Side-chain replacements in a minibinder against a WxcM-like domain

An exposed protein strand poses a double chemical problem: its backbone needs hydrogen-bond partners, while its side chains need neighbours of suitable size and polarity. The site on the WxcM-like domain-containing protein from Segatella copri presented two such strands, with a mixture of hydrophobic, aromatic and charged groups. All structures and binding effects described here were model predictions, and experiments might show otherwise.

Target sequence: MKQEIANIIQLPKIFDPRGNLTVAEEQKNIPFHIKHVEWRYGMPAGTSLDPDIHHPKQVFIALSGSFTIEIKDGESTGSFFLNHPYQGLYLAENVEFKVRNCSSGAVILQLS

Starting 77-residue minibinder: DHYYRQSVDARGARNVPLWLIQYPDGSLRILILLPDPDADPDDPRAQAESADVLAEIRLELRPDGTIRTTVEERPLQ

A model of the two together, with the target as the first chain:
């Protein structure tokens, strides 16, 4: 899988028993200006989502629970398992992808 | 395919950090902050103590397993 179309971004984090913090900053660890912050929750376990094939640059974060993003780059395929908020998946503009297999209680965060 | 989808716009703000907080009880917060130029730019805790909050999203996990969402936004000047 070519890294310029999809790659994992490591985000700064602070672990604390009162609450764990992950920091996302545009133009530092998020490689675009963040204009839109979206979250989804309440999906039944095992849910798959087929999002639009035309999309801006975006980062997916598992804010809670887990899910898989499957990428198609021509005839090549890739798969990224997200289960921590400090590991975001960057997708370039218009990369073909699907969200698969949401865990019970998953919260999907999308920055774009 | 019944689920909730919510969003906020961060337009107008530049170089703001997003704070993603996970609590031990399973509740979550998303904060959009306006950085304080007088606080250490490399210390996220210092910024959180002094930065203005442009938007706060709380996802409260209730005892019955449902999530209550609260969204508070402040206008940009």
């Amino acid at each position: 899988m070519k890294q310029e179309i999809a790659n994992i971004i490591q985000l700064p984090k602070i672990f604390d028993p009162r609450g764990n913090l992950t920091v996302a900053e545009e133009q530092k660890n998020i490689p675009f200006h963040i204009k839109h912050v979206e979250w989804r929750y309440g999906m039944p376990a095992g849910t798959s989502l087929d999002p639009d094939i035309h999309h801006p640059k975006q980062v997916f974060i598992a804010l809670s629970g887990s899910f898989t993003i499957e990428i198609k780059d021509g005839e090549s395929t890739g798969s990224f398992f997200l289960n921590h908020p400090y590991q975001g998946l960057y997708l370039a503009e218009n990369v073909e992808f699907k969200v698969r297999n949401c865990s019970s209680g998953a919260v999907i965060l999308q920055l774009s | 395919d019944h689920y909730y989808r919510q969003s906020v716009d961060a337009r107008g703000a530049r170089n703001v950090p997003l704070w993603l907080i996970q609590y031990p009880d399973g509740s979550l917060r998303i904060l959009i902050l306006l950085p304080d130029p007088d606080a250490d730019p490399d210390d996220p805790r210092a910024q959180a103590e002094s930065a203005d909050v442009l938007a706060e999203i709380r996802l409260e996990l209730r005892p019955d397993g449902t999530i209550r969402t609260t969204v508070e936004e402040r206008p940009l000047q």

The binder's first strand ran alongside target residues Val37 to Tyr41, and its second alongside Asn20 to Ala24. Each candidate was made from the running best, initially the starting design.

The first candidate changed binder Val16 to Thr, in a loop that only grazed target Ala24, Glu25 and Glu26. Once threonine was in the sequence, predicted affinity was essentially unchanged, and the replacement was not kept. Binder Leu18 picked up target Ile34, but Thr16 merely brushed target Ala24 and Glu26, probably too lightly to matter.

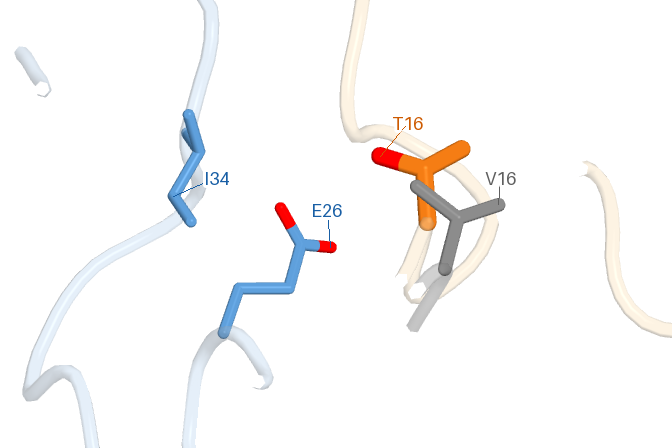
Binder Val16 to Thr near target Glu26 and Ile34, with the old side chain gray, the new one orange and target residues blue. In every panel, a dashed line is a polar contact in that particular model; a bond that most other predictions lack is treated as absent in the text.

The next candidate combined Ala13 to Pro with Leu20 to Met. Binder Ala13 had skimmed target Glu26, while Leu20, on the second strand, lay against target Thr22, Ile61, Leu63 and Leu109. With this pair, the modelled binder appeared to bind less tightly, and both were dropped. Methionine kept those neighbours and added target Ala24, but proline made no steady contact and binder Ile30 left target Trp39. Either methionine's flexibility or proline's constraint on the loop could have been responsible.

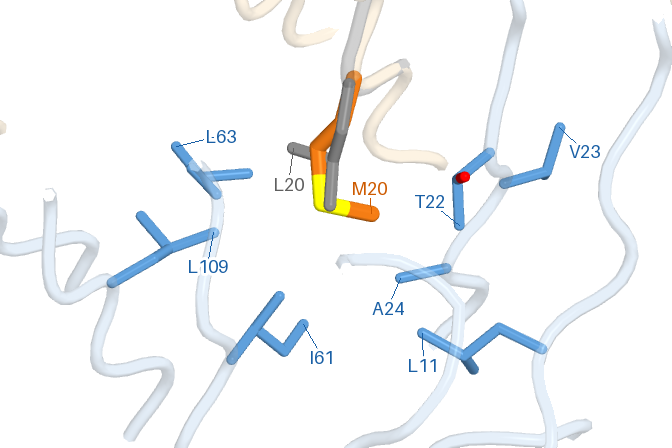
Binder Leu20 to Met among target Thr22, Ala24, Ile61, Leu63 and Leu109.

On the binder's third strand, Leu28 to Phe came with Ile30 to Val. The leucine had touched target Leu63, Ser64 and Val107, and the isoleucine target Trp39 and Leu63. Under these replacements, computed affinity moved sharply downward. Phenylalanine traded target Val107 for Pro85, valine fell short of Trp39, and binder Gln6 and Gln22 lost hydrogen bonds to target Tyr41 and Leu63, respectively. Redistributing bulk may have unsettled the sheet's fit, and the pair was discarded.

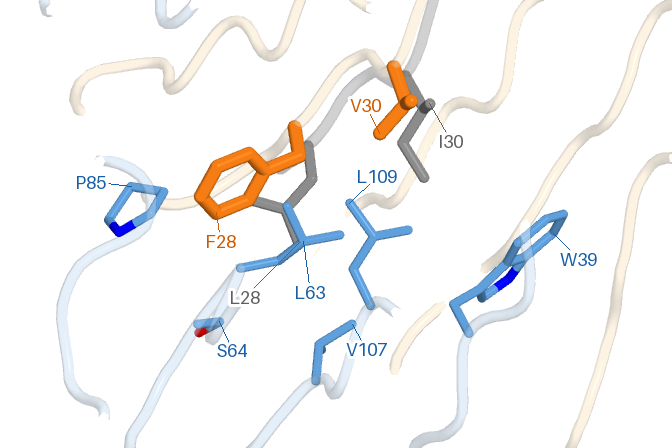
Binder Leu28 to Phe and Ile30 to Val, with target Trp39, Leu63, Ser64, Pro85 and Val107.

Arg5 to Glu was then paired with Asn15 to Arg. Binder Arg5 had formed a salt bridge with target Glu38 beside the like-charged Arg40, and loop residue Asn15 a backbone hydrogen bond to target Glu26. Put simply, the pair was predicted to make the binder stick less tightly, and it was set aside. Glu5 now bridged to target Arg40 and Arg15 to target Glu25, but each also sat near a like charge, and the Glu26 bond was gone. Such mixed surroundings probably offset the new attractions.

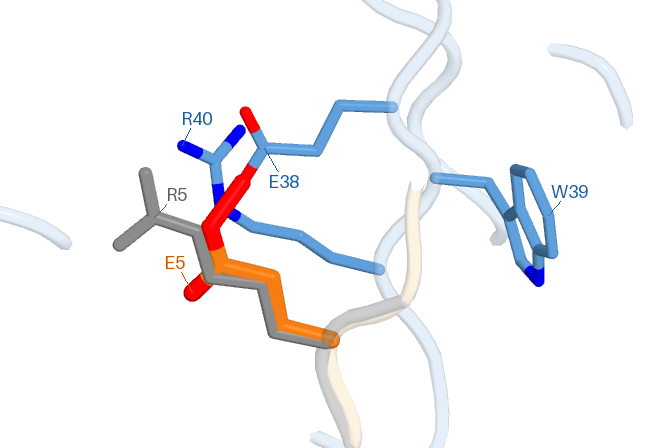
Binder Arg5 to Glu beside target Glu38, Trp39 and Arg40.

Ala13 to Leu and Ile21 to Phe altered binder residues that had, respectively, grazed target Glu26 and rested on target Gly19. The affinity prediction showed no real departure from the running best, so neither was retained. Leucine brushed target His33 and phenylalanine met target Leu21, while contacts elsewhere with target Ile61 and Trp39 lapsed. Gains and losses may have cancelled.

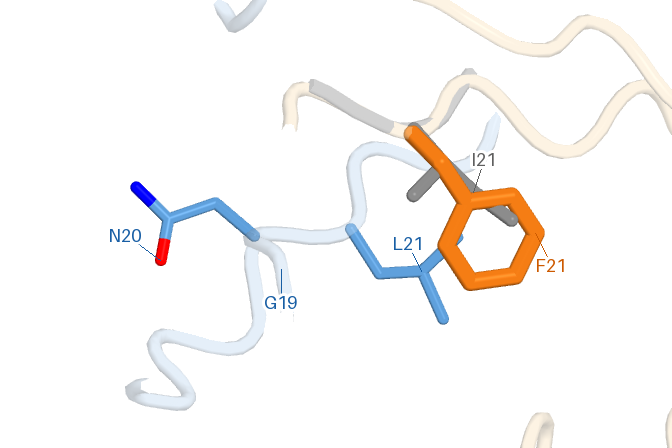
Binder Ile21 to Phe beside target Gly19, Asn20 and Leu21.

Binder Thr69, on the fourth strand and hydrogen-bonded to target Tyr41, was changed to Val. This variant's predicted engagement with the target faded severely, and it was rejected. The binder could no longer be placed reliably, leaving no new contacts to interpret. Valine nearly matches threonine's shape but has a methyl in place of the hydroxyl, which suggested that the hydrogen bond mattered.

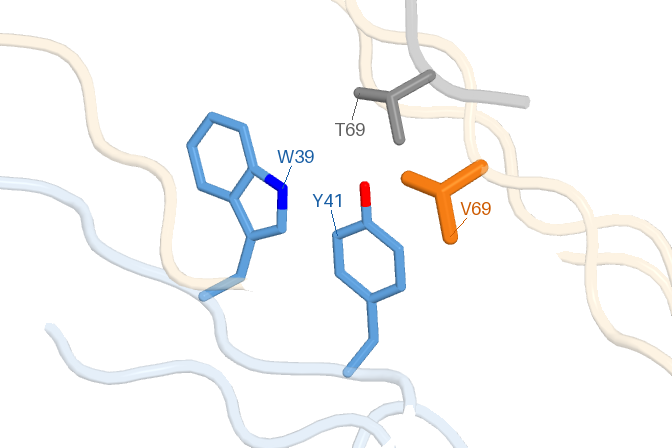
Binder Thr69 to Val with target Trp39 and Tyr41.

Ser7 to Ile changed a first-strand binder residue lying against target His36 and Glu38. Once isoleucine was in place, expected affinity was far lower, so serine stayed. Isoleucine touched the same residues, but binder Gln6 lost its side-chain hydrogen bond to target Trp39, among other shifts. A bulky, branched hydrocarbon probably fitted poorly between these polar neighbours.

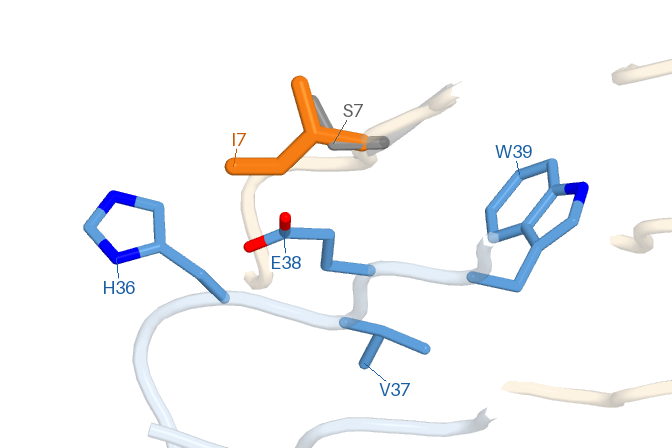
Binder Ser7 to Ile alongside target His36, Val37, Glu38 and Trp39.

Ala10 to Leu came next, in the binder loop just beyond the first strand, where alanine touched target Lys35 and shared a backbone hydrogen bond with it. With leucine, the modelled binder appeared to bind more tightly, and this became the running best. Leu10 preserved the bond and also reached target Ile34 and Val37. Covering more hydrophobic surface likely outweighed the loss of binder Ile30's contact with target Trp39.

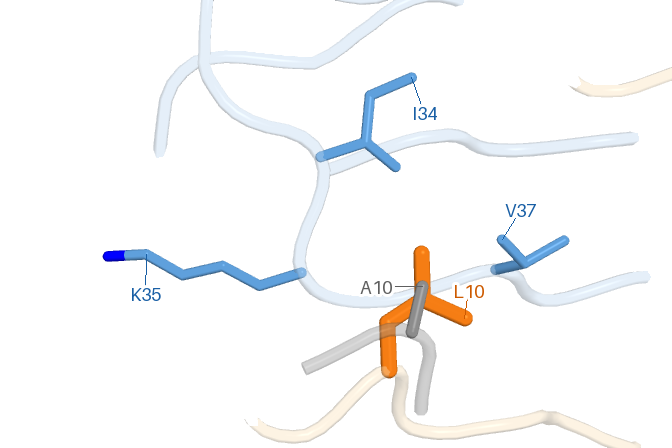
Binder Ala10 to Leu with target Ile34, Lys35 and Val37.

Another candidate carried Arg5 to Asn, Ile21 to Leu and Gln22 to Ser. Binder Arg5 had bridged to target Glu38, Ile21 had touched target Gly19, and Gln22 had met target Pro85 while hydrogen-bonding to the backbone of target Leu63. Under these replacements, predicted affinity moved downward, and none was kept. Asparagine offered Glu38 a hydrogen bond instead of a salt bridge, the new leucine met target Leu21, and serine retained only the backbone pairing with target Asn20. Shortening the two polar side chains was a plausible cause.

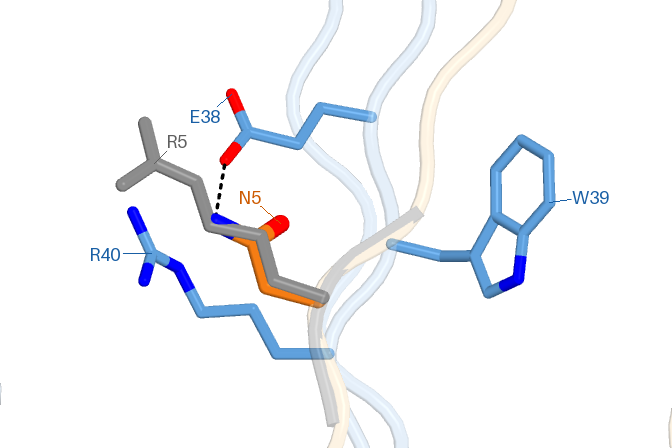
Binder Arg5 to Asn beside target Glu38, Trp39 and Arg40.

Val16 to Thr returned alongside Trp19 to Leu. Binder Val16 now had no steady partner, while Trp19, on the second strand, covered target Leu21 and Val23. In short, the pair was predicted to make the binder stick more tightly, and both were carried forward. Leu19 kept tryptophan's partners, Thr16 only grazed target Ala24, and Pro44 in the binder's helix gained target Ile14, Leu21 and Val23. The smaller residue may have let the helix approach. Threonine alone had been neutral earlier, which pointed toward Leu19, although it was never tested separately.

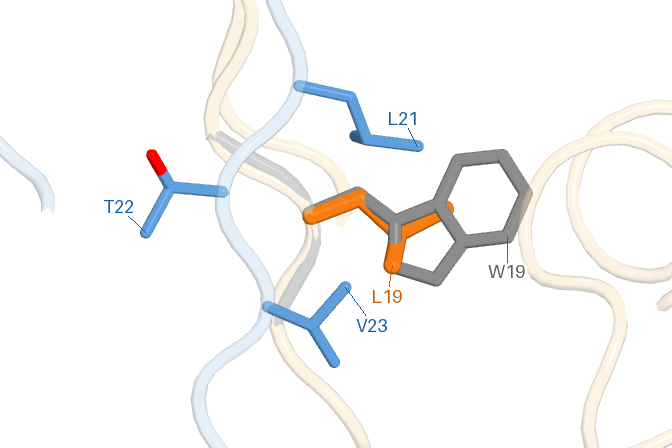
Binder Trp19 to Leu with target Leu21, Thr22 and Val23.

Ile21 to Trp was tried with Leu59 to Ile. Binder Ile21 had contacted target Gly19 and Leu21, and fourth-strand Leu59 target Tyr41. Computed affinity stood about level with the running best, which remained in place. Tryptophan touched only target Leu21, and Ile59 switched to target Trp39. A new salt bridge from binder Asp42 to target Lys28 may have balanced contacts lost at target Ile14, Asp16 and Val23.

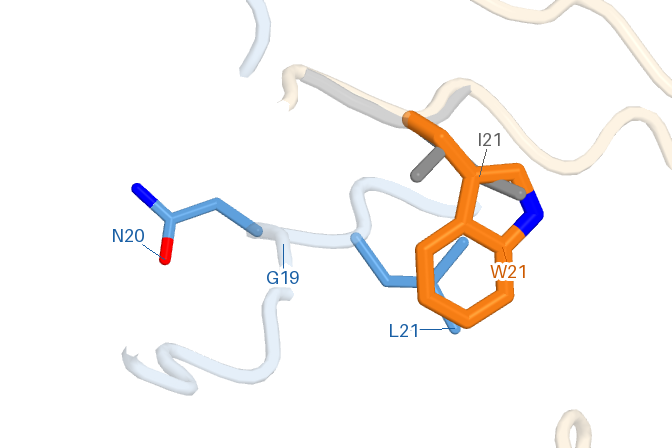
Binder Ile21 to Trp beside target Gly19, Asn20 and Leu21.

Val8 to Leu lengthened a first-strand binder residue nestled against target Val37 and Trp39. The variant's predicted engagement faded, and valine stayed. Leucine held the backbone bond to target Val37 and still touched Trp39, but neither it nor binder Ile32 now nestled against Val37. Valine's compact, strand-favoring shape probably suited this space better.

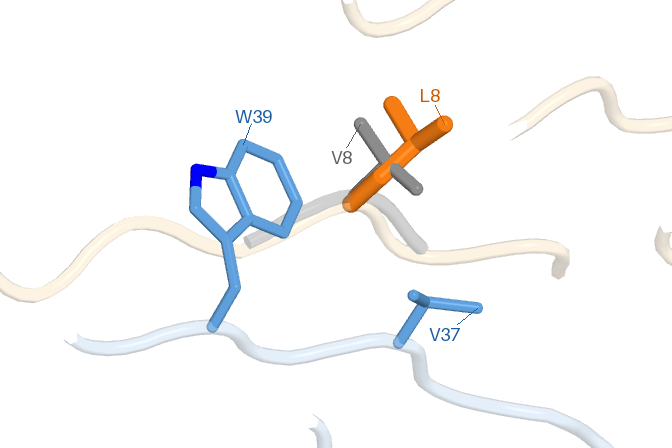
Binder Val8 to Leu with target Val37 and Trp39.

Asn15 to Gln, Leu18 to Ile and Leu59 to Tyr arrived together. Binder Asn15 had bonded to target Glu26, Leu18 had touched target Val37 and Leu111, and Leu59 had met target Tyr41. Once all three were present, predicted affinity was much lower, and they were abandoned. Glutamine lost the bond, Ile18 exchanged its side-chain partners for target Ile34, and Tyr59 added target Val107, while binder Gln6 lost its hydrogen bond to Tyr41. Poorer hydrophobic fit and lost polar bonds could both have contributed.

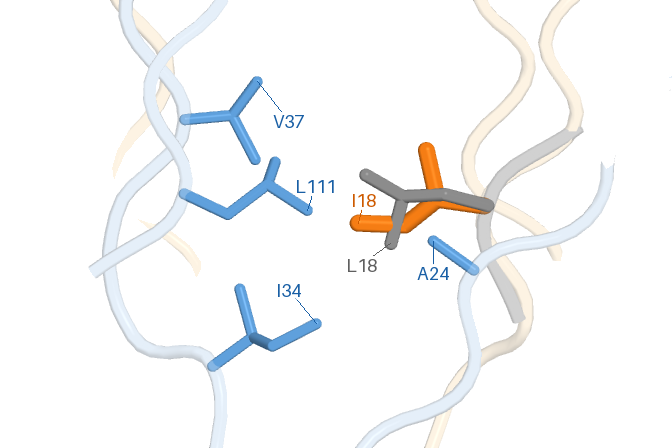
Binder Leu18 to Ile among target Ala24, Ile34, Val37 and Leu111.

The following candidate combined Tyr4 to Arg, Pro17 to Met and Ile21 to Trp. Binder Tyr4 had paired with target Tyr41, Pro17 had skimmed target Ala24 and Glu25, and Ile21 had touched target Gly19 and Leu21. With these replacements, the modelled binder appeared to bind more tightly and became the running best. Arg4 kept tyrosine's contacts, Met17 lay against target Val23 and Glu25, and Trp21 against target Leu21. Binder Thr16 gained backbone and side-chain hydrogen bonds to target Glu26. Removing proline may have let the strand pairing extend, although no replacement was isolated.

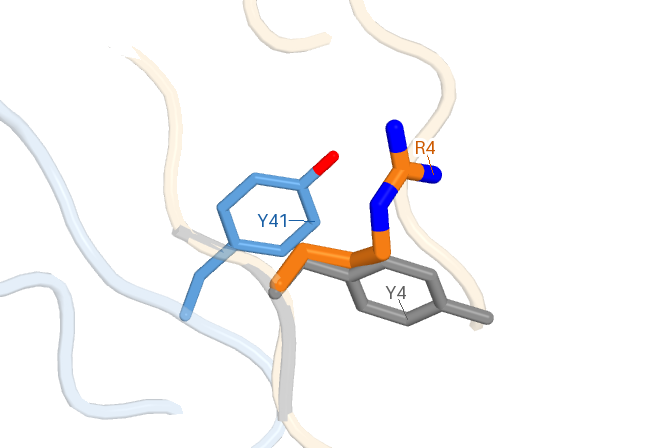
Binder Tyr4 to Arg beside target Tyr41.

Ser7 to Ala accompanied Met17 to Leu. The serine had touched target His36 and Glu38, and the methionine target Val23 and Glu25. Under this pair, computed affinity hardly moved, and neither was adopted. Alanine kept only Glu38 and leucine only Glu25, while binder Leu18 gained contact with target Ala24. Set beside the isoleucine result, this suggested that smallness mattered more than a hydroxyl at binder position 7.

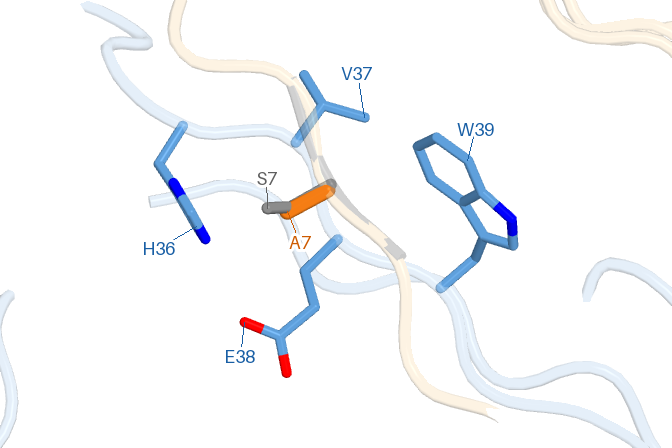
Binder Ser7 to Ala alongside target His36, Val37, Glu38 and Trp39.

Tyr3 to Glu was combined with Asp9 to Tyr. Binder Tyr3, in a loop, had covered target Arg40, Gly42, Met43 and Leu49, and Asp9 had hydrogen-bonded to target His36. Put simply, the binder was predicted to stick about as before, and the running best stood. Glu3 retained only target Met43, Tyr9 rested on His36, and binder Ser7 gained a hydrogen bond to that histidine. The contacts did not clearly explain why losing Tyr3 cost so little.

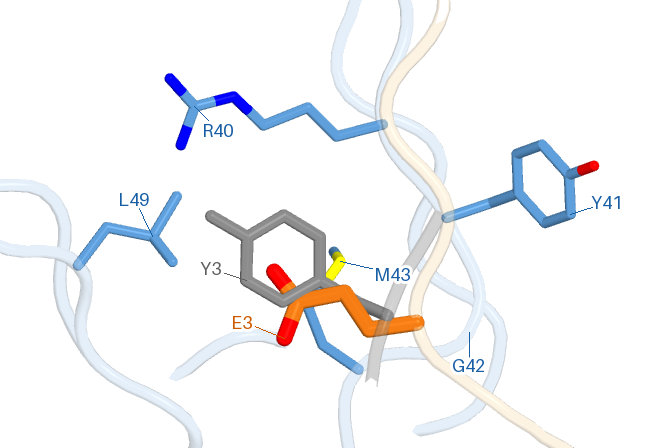
Binder Tyr3 to Glu with target Arg40, Gly42, Met43 and Leu49.

The best design overall carried Tyr4 to Arg, Ala10 to Leu, Val16 to Thr, Pro17 to Met, Trp19 to Leu and Ile21 to Trp. Its predicted binding was far better than that of the starting design, and its interface was modelled with confidence.

Final sequence: DHYRRQSVDLRGARNTMLLLWQYPDGSLRILILLPDPDADPDDPRAQAESADVLAEIRLELRPDGTIRTTVEERPLQ

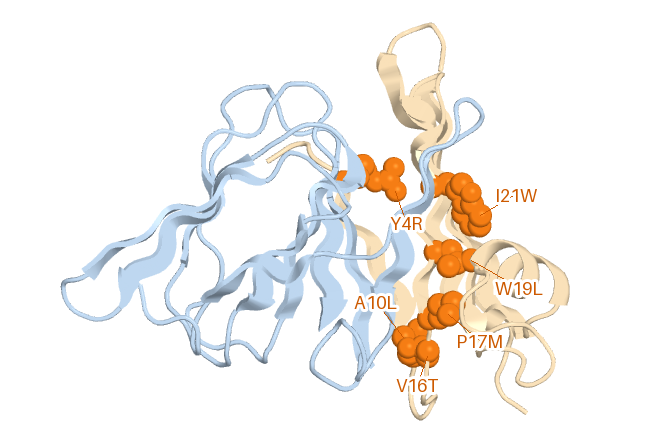
The whole final complex, with the target pale blue, the binder pale orange and side chains that differ from the start as orange spheres.

The predictions favored a binder that paired with both target strands, through the backbones of binder positions 4, 6, 8 and 10 on one side and 16, 18, 20 and 22 on the other. The target's hydrophobic surface suited closely fitted aliphatic groups: binder Val8 and Leu10 and, on the evidence of combined replacements, Leu18, Leu19, Leu20, Leu28 and Ile30. Among polar binder groups, the Thr69 hydroxyl facing target Tyr41 had the clearest support. The best design also preserved the hydrogen bonds of binder Gln6 and Gln22 and the salt bridge of Arg5. Binder position 7 needed a small side chain, position 17 accepted methionine or leucine, and positions 3, 9 and 21 seemed permissive.

The predictions argued against bulk at binder position 7, leucine at 8 and removal of the hydroxyl at 69. Less directly, they discouraged reshaping the leucines at 18, 20 and 28, replacing Arg5 or shortening Gln22.